Side-chain choices in a minibinder for RlpA

A tryptophan on a strand, with tyrosines and charged residues nearby, marks this site on the bacterial endolytic peptidoglycan transglycosylase RlpA. The binder is a 69-residue miniprotein. All structures and binding effects here come from computation, and only experiments could confirm them.

Target sequence: MSHMRIYWLFAALALLSACSLQPSGTDSSISGQASWYGAYHHGKKTANGERFNQNALTAAHRTLAFGSKVKVTNTLNNKSVTVRINDRGPYSKGRIIDLSRAAAKKIDMINSGVVPVRIQVLR

Starting binder: QEYMSEEAVKFQGEKFYDTYKDELSNDEIADKFIEFLKEEQGEERAKELVEKLDDGSGEFFKKVKERIQ

Co-folded model of the target and the binder:
């Protein structure tokens, strides 16, 4: 009798942990390709009107609101970086986000240039 | 430590072209892209990366190959 009650308490704890680890209702992560801004955008204003800073953790996305915080995971190495959306694009087939150089460096994609990612809005 | 992949080089070059094609000549854009590659990879690696681009990479990259010489 008492051993059965202890067993259920441990099972309930495990279920609570799984629930807190599964943001399934908000896990609307989107898969696609990411690329990164080189110096070609240097000195230009982004779509939200700020000046592009390759050392800031920012990114371009087609439709997400400016100021959105987005976790970007490189699925080749499972490294992640959180960026703020401050620009529009990319408009090429298959690409869903363009990262600043600093963000790309944090997930080790500078040399590969284009990598598969998952993105998740954190707001 | 690692060289940029051919795909990375092509992608960055295409972005340089698309960004400046309405403002600068192709020669000027190629020179900007070459400077970028040299900053990212160093002069020797930049030349090696550009030389590895195949002949089907397009007219802009042909000009990059000419000018990095």
């Amino acid at each position: 009798m008492s051993h059965m009650r202890i067993y259920w308490l441990f099972a309930a704890l495990a279920l609570l942990s799984a629930c807190s680890l599964q943001p399934s209702g908000t896990d609307s992560s989107i898969s696609g390709q990411a690329s990164w801004y080189g110096a070609y955008h240097h000195g230009k204003k982004t779509a939200n009107g700020e000046r592009f800073n390759q050392n800031a953790l920012t990114a371009a996305h087609r439709t997400l609101a400016f100021g959105s915080k987005v976790k970007v995971t490189n699925t080749l190495n499972n490294k992640s970086v959180t960026v703020r959306i401050n620009d529009r694009g990319p408009y090429s087939k298959g690409r869903i986000i363009d990262l600043s150089r600093a963000a790309a460096k944090k997930i080790d994609m500078i040399n590969s240039g284009v990598v598969p990612v998952r993105i998740q809005v954190l707001r | 430590q690692e060289y940029m992949s051919e795909e990375a080089v092509k992608f960055q070059g295409e972005k340089f072209y698309d960004t400046y094609k309405d403002e600068l000549s192709n020669d000027e854009i190629a020179d900007k892209f070459i400077e970028f590659l040299k900053e990212e990879q160093g002069e020797e690696r930049a030349k090696e990366l550009v030389e590895k681009l195949d002949d089907g990479s397009g007219e802009f990259f042909k000009k990059v190959k000419e000018r990095i010489q």

Each variant carries one mutation in the parent sequence, meaning the best binder design so far.

1. Phe11, in the binder's first helix, rests against the target's Ser35, Arg95 and Val114. What does Phe11Ala do? It comes out about level in the prediction and is not kept. Alanine only grazes Arg95 and Val114, and contacts with target Gly38 and Ala39 disappear, while binder Lys15 gains a hydrogen bond to Ser35 and a salt bridge to target Asp98. These gains may offset the losses.

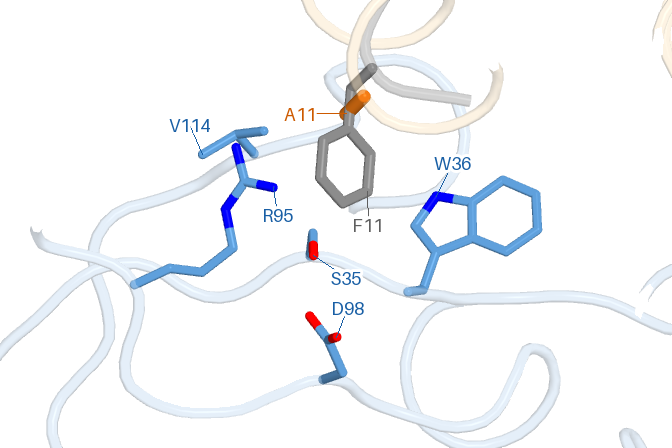
Phe11Ala, with the old side chain gray, the new one orange, and target residues including Ser35, Arg95 and Val114 blue. Only one of the repeated predictions is pictured each time, with dashes for its possible hydrogen bonds; the text counts only contacts that most of the models share.

2. Glu40, in the binder's second helix, forms a salt bridge with target Arg101. How does Glu40Val fare? The prediction puts it behind, so glutamate stays. No reliable binding pose emerges, plausibly because valine offers the arginine no opposite charge.

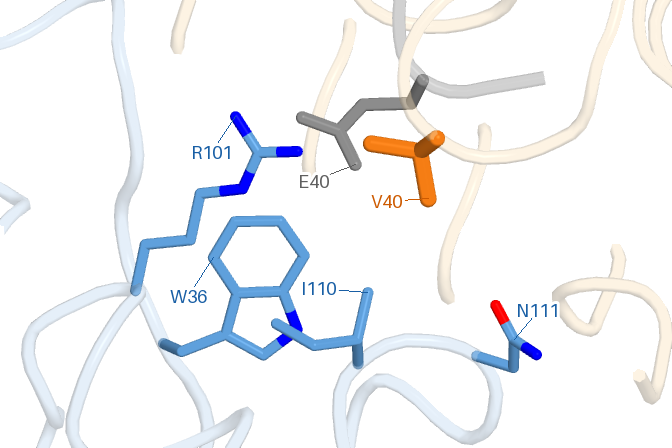
Glu40Val beside target Trp36, Arg101, Ile110 and Asn111.

3. Thr19, in the binder's first helix, lies against target Tyr40 and Lys44. What follows from Thr19Trp? This variant comes out behind in the prediction and is dropped. Its placement is uncertain, but the indole ring may be too large for the space.

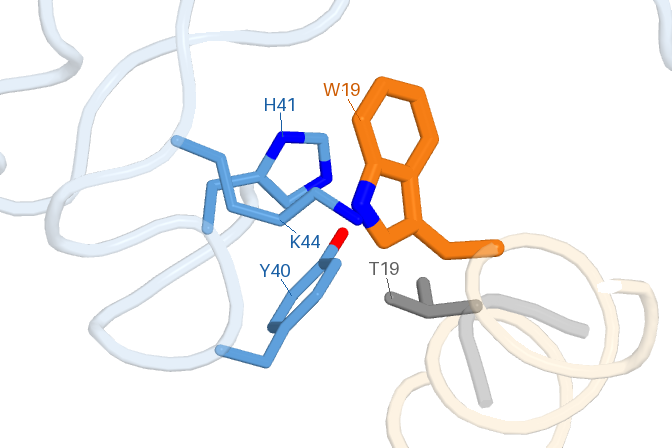
Thr19Trp with target Tyr40, His41 and Lys44.

4. Met4, in the binder's opening loop, touches target Asn111. Where does Met4Leu land? It is predicted to be roughly even with the parent sequence, which keeps methionine. Leucine is similarly hydrophobic, but there is no dependable pose to show whether it makes the same contact.

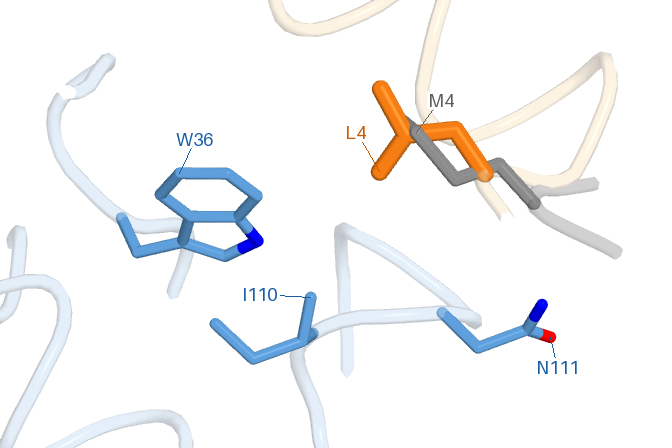
Met4Leu near target Trp36, Ile110 and Asn111.

5. Tyr20, in the binder's first helix, meets target Tyr40 and Lys44 and hydrogen-bonds to the Tyr40 backbone. How does Tyr20Trp compare? The two come out about level in the prediction, and tyrosine stays. Tryptophan retains only the Lys44 contact, and binder Glu2 and Met4 let go of target Asn111. A new salt bridge from binder Lys15 to target Asp98 may compensate.

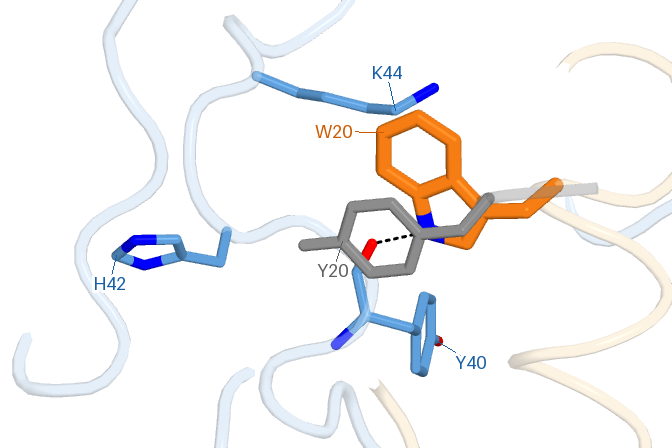
Tyr20Trp with target Tyr40, His42 and Lys44.

6. Ser5, in the binder's opening loop, pairs backbone to backbone with target Asn111 and hydrogen-bonds to the backbone of target Ser112. What happens with Ser5Tyr? It falls behind in the prediction and is set aside. The binder cannot be placed with confidence, perhaps because a bulky ring suits this close approach poorly.

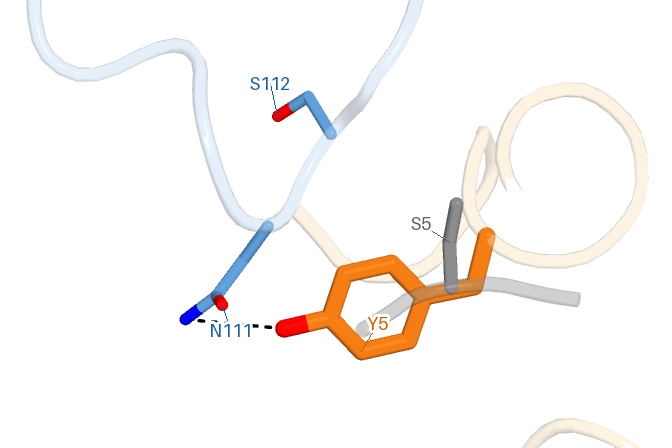
Ser5Tyr beside target Asn111 and Ser112.

7. Binder Phe11 still contacts target Ser35, Arg95 and Val114. What does Phe11Ile do? It comes out ahead in the prediction and becomes the parent sequence. Isoleucine sits against Val114, and binder Lys15 bonds with target Ser35 and Asp98, although binder Glu2 and Met4 lose target Asn111 and binder Phe16 loses target Ala39. Alanine allowed the same Lys15 bonds without an advantage, so isoleucine probably helps by making room while preserving hydrophobic contact.

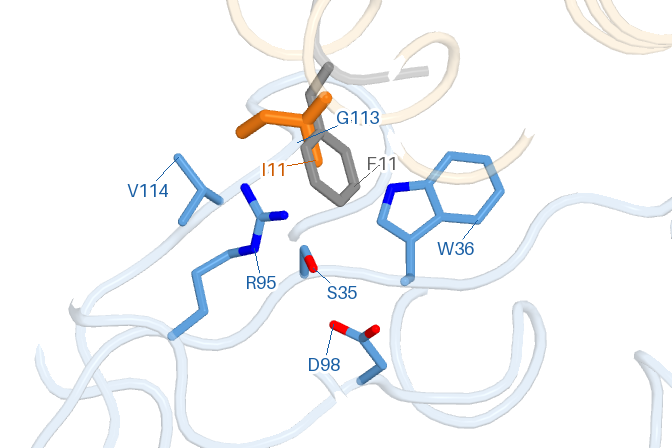
Phe11Ile among target Ser35, Arg95, Asp98 and Val114.

8. Lys15, in the binder's first helix, now bonds with target Ser35 and Asp98 and leans on Trp36, close to the like charge of Arg95. How does Lys15Trp fare? It trails the parent sequence in the prediction, so lysine remains. No trustworthy pose is found. Losing the salt bridge and hydrogen bond likely outweighs any relief from repulsion.

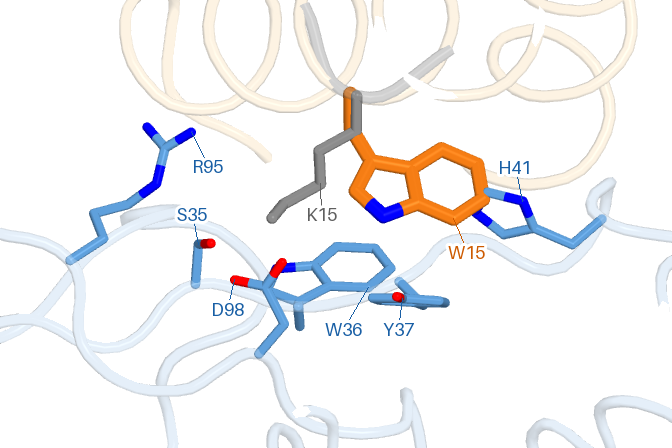
Lys15Trp laid onto the earlier design's pose, with target Ser35, Trp36, Arg95 and Asp98.

9. Gln1, at the tip of the binder's opening loop, has no lasting contact with the target. What comes of Gln1Leu? The prediction is essentially unchanged, and the mutation is not adopted. Leucine finds no steady partner either, suggesting that this position lies outside the interface.

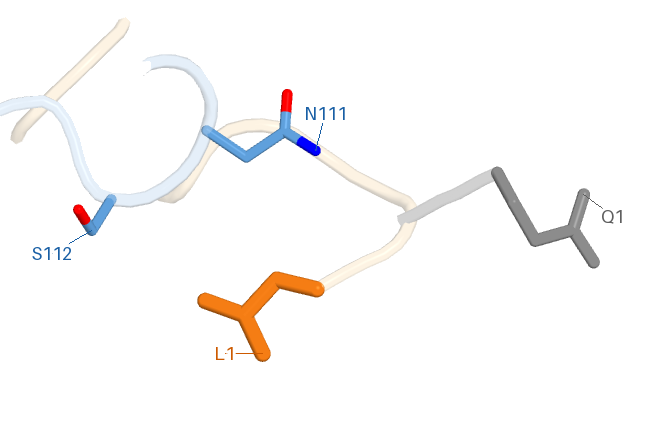
Gln1Leu near target Asn111 and Ser112, with the old binder laid onto the new pose.

10. Ala8, in the binder's first helix, lightly brushes the target loop from Ile110 to Gly113. Where does Ala8Asp land? It comes out far behind in the prediction and is discarded. Its pose is unresolved, but aspartate may crowd the loop and bury a charge without a partner. A light contact need not mean spare room.

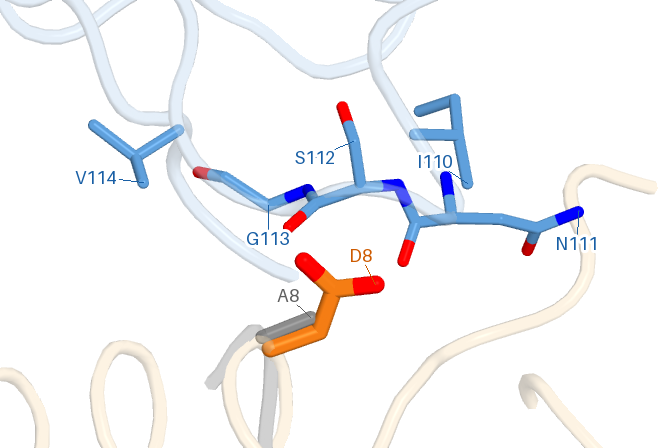
Ala8Asp laid onto the earlier design's pose, beside target Ile110 through Val114.

11. Binder Ser5 hydrogen-bonds to the backbones of target Asn111 and Ser112. How does Ser5Thr compare? The prediction places it ahead, and it joins Phe11Ile in the parent sequence. Threonine keeps the backbone pairing and the Ser112 bond. Binder Met4 and Gln41 regain Asn111, and binder Gln12 adds a hydrogen bond to target Tyr40. The small branched side chain may steady the loop while still supplying a hydroxyl.

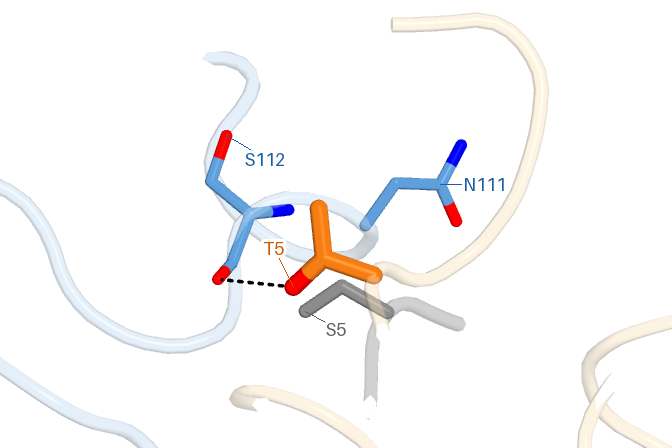
Ser5Thr with target Asn111 and Ser112.

12. Phe16, in the binder's first helix, presses against target Tyr40. What follows from Phe16Val? This variant comes out far ahead in the prediction and is carried forward. Valine still touches Tyr40, and binder Tyr20 now settles against it too. The smaller side chain may let the helix seat better, though so modest a change in contacts does not fully explain the gain.

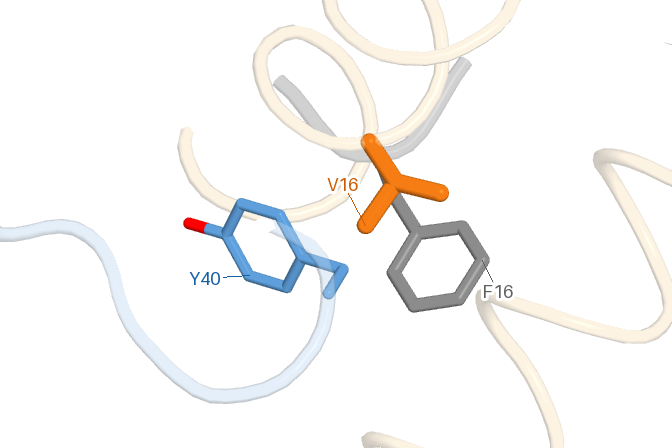
Phe16Val beside target Tyr40.

13. Binder Glu40 lies along target Arg101 and pairs with its charge. What does Glu40Asp do? It ends up behind in the prediction, so glutamate is retained. The salt bridge survives, but the packing against Arg101 goes, as does the hydrogen bond from binder Gln41 to target Asn111. Taken with the valine variant, this suggests that reach matters alongside charge.

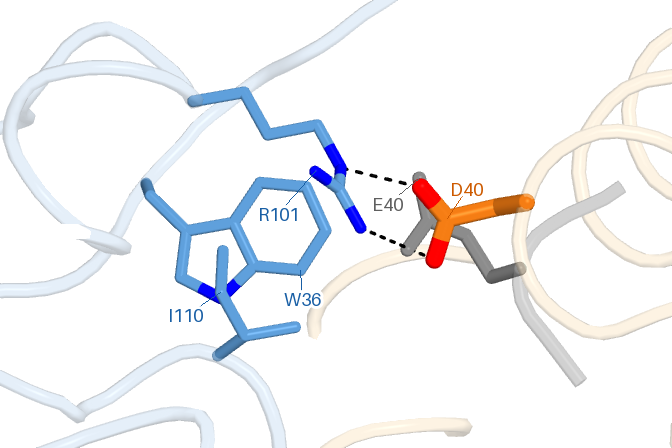
Glu40Asp with target Trp36, Arg101 and Ile110.

14. Binder Met4 rests on target Asn111. How does Met4Gln fare? The prediction leaves it far behind, and methionine stays. Glutamine touches target Asn111 and Ser112, and other binder residues gain contacts with target Gly38, Arg95 and Gly113. However, binder Glu2 and Thr5 lose their hydrogen bonds to the target loop. Since leucine was tolerated earlier, a polar side chain here may pull the binder's loop out of alignment.

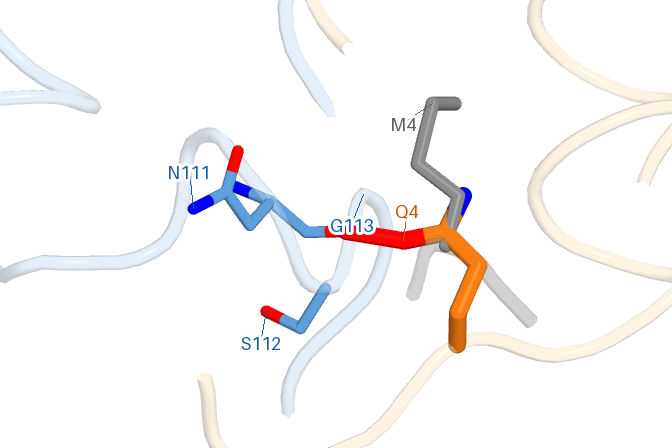
Met4Gln near target Asn111, Ser112 and Gly113, with the old binder laid onto the new pose.

15. Gln12, in the binder's first helix, nestles against target Trp36 and Tyr40, hydrogen-bonding to Tyr40 and the Trp36 backbone. What happens with Gln12Lys? It comes out far behind in the prediction and is not kept. No convincing pose results. Lysine cannot both donate and accept hydrogen bonds as an amide does, and its charge is probably costly to bury.

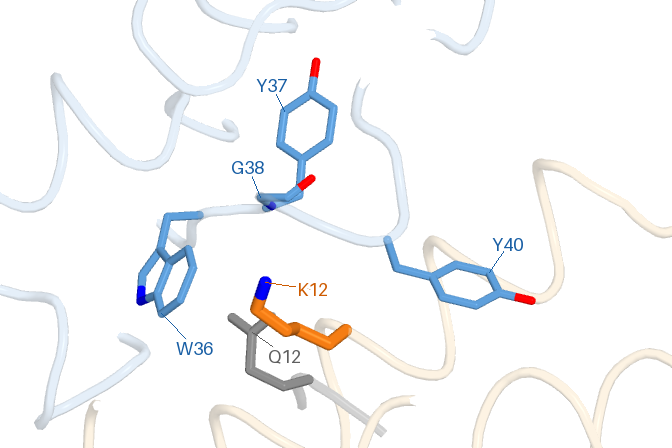
Gln12Lys among target Trp36, Tyr37, Gly38 and Tyr40.

16. Binder Thr5 holds the backbones of target Asn111 and Ser112. Where does Thr5Tyr land? It finishes behind in the prediction, leaving threonine in place. Tyrosine keeps the backbone pairing and lies against both residues, but the hydrogen bond to Ser112 is gone, along with that from binder Gln41 to Asn111. Ring packing seems a poor substitute for a hydroxyl close to the main chain.

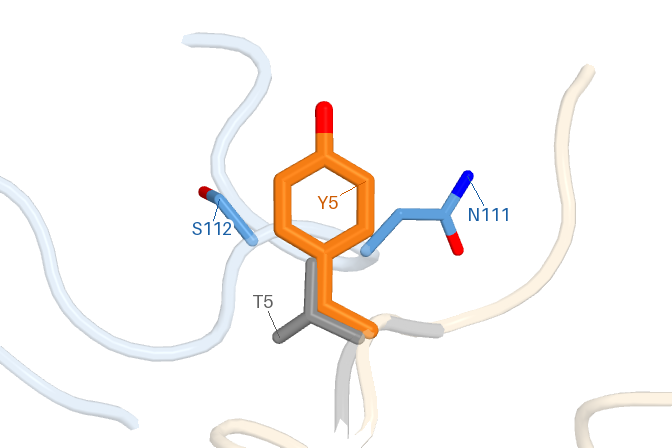
Thr5Tyr beside target Asn111 and Ser112.

The best design overall is Ser5Thr/Phe11Ile/Phe16Val, which comes out far ahead of the starting binder in the prediction and has a confidently modelled interface.

Final binder: QEYMTEEAVKIQGEKVYDTYKDELSNDEIADKFIEFLKEEQGEERAKELVEKLDDGSGEFFKKVKERIQ

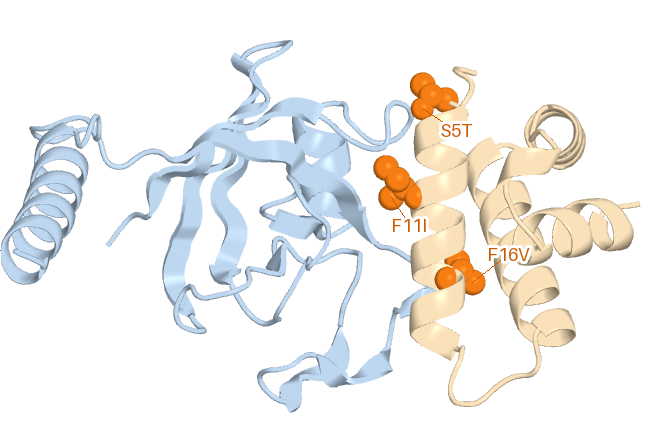
The final complex, with the target pale blue, the binder pale orange and the Ser5Thr/Phe11Ile/Phe16Val side chains as orange spheres.

Against this target, the predictions favor compact, branched hydrophobic residues on the binder's first helix: Ile11 against target Val114 and Val16 against target Tyr40. Between them, binder Gln12 supplies an amide for target Trp36 and Tyr40, and binder Lys15 a positive charge for target Asp98. The target loop around Asn111 appears best matched by a hydrophobic residue at binder position 4, threonine at 5 and a small, uncharged residue at 8. Target Arg101 is best served by the long acidic side chain of binder Glu40. Binder Thr19, Tyr20, Glu23 and Phe36 complete the modelled interface around target Trp36, Tyr40 and Lys44.

The predictions argue against large aromatic rings at binder positions 5, 15 and 19, aspartate at 8, lysine at 12, glutamine at 4, and a shorter side chain at 40, whether acidic or hydrophobic.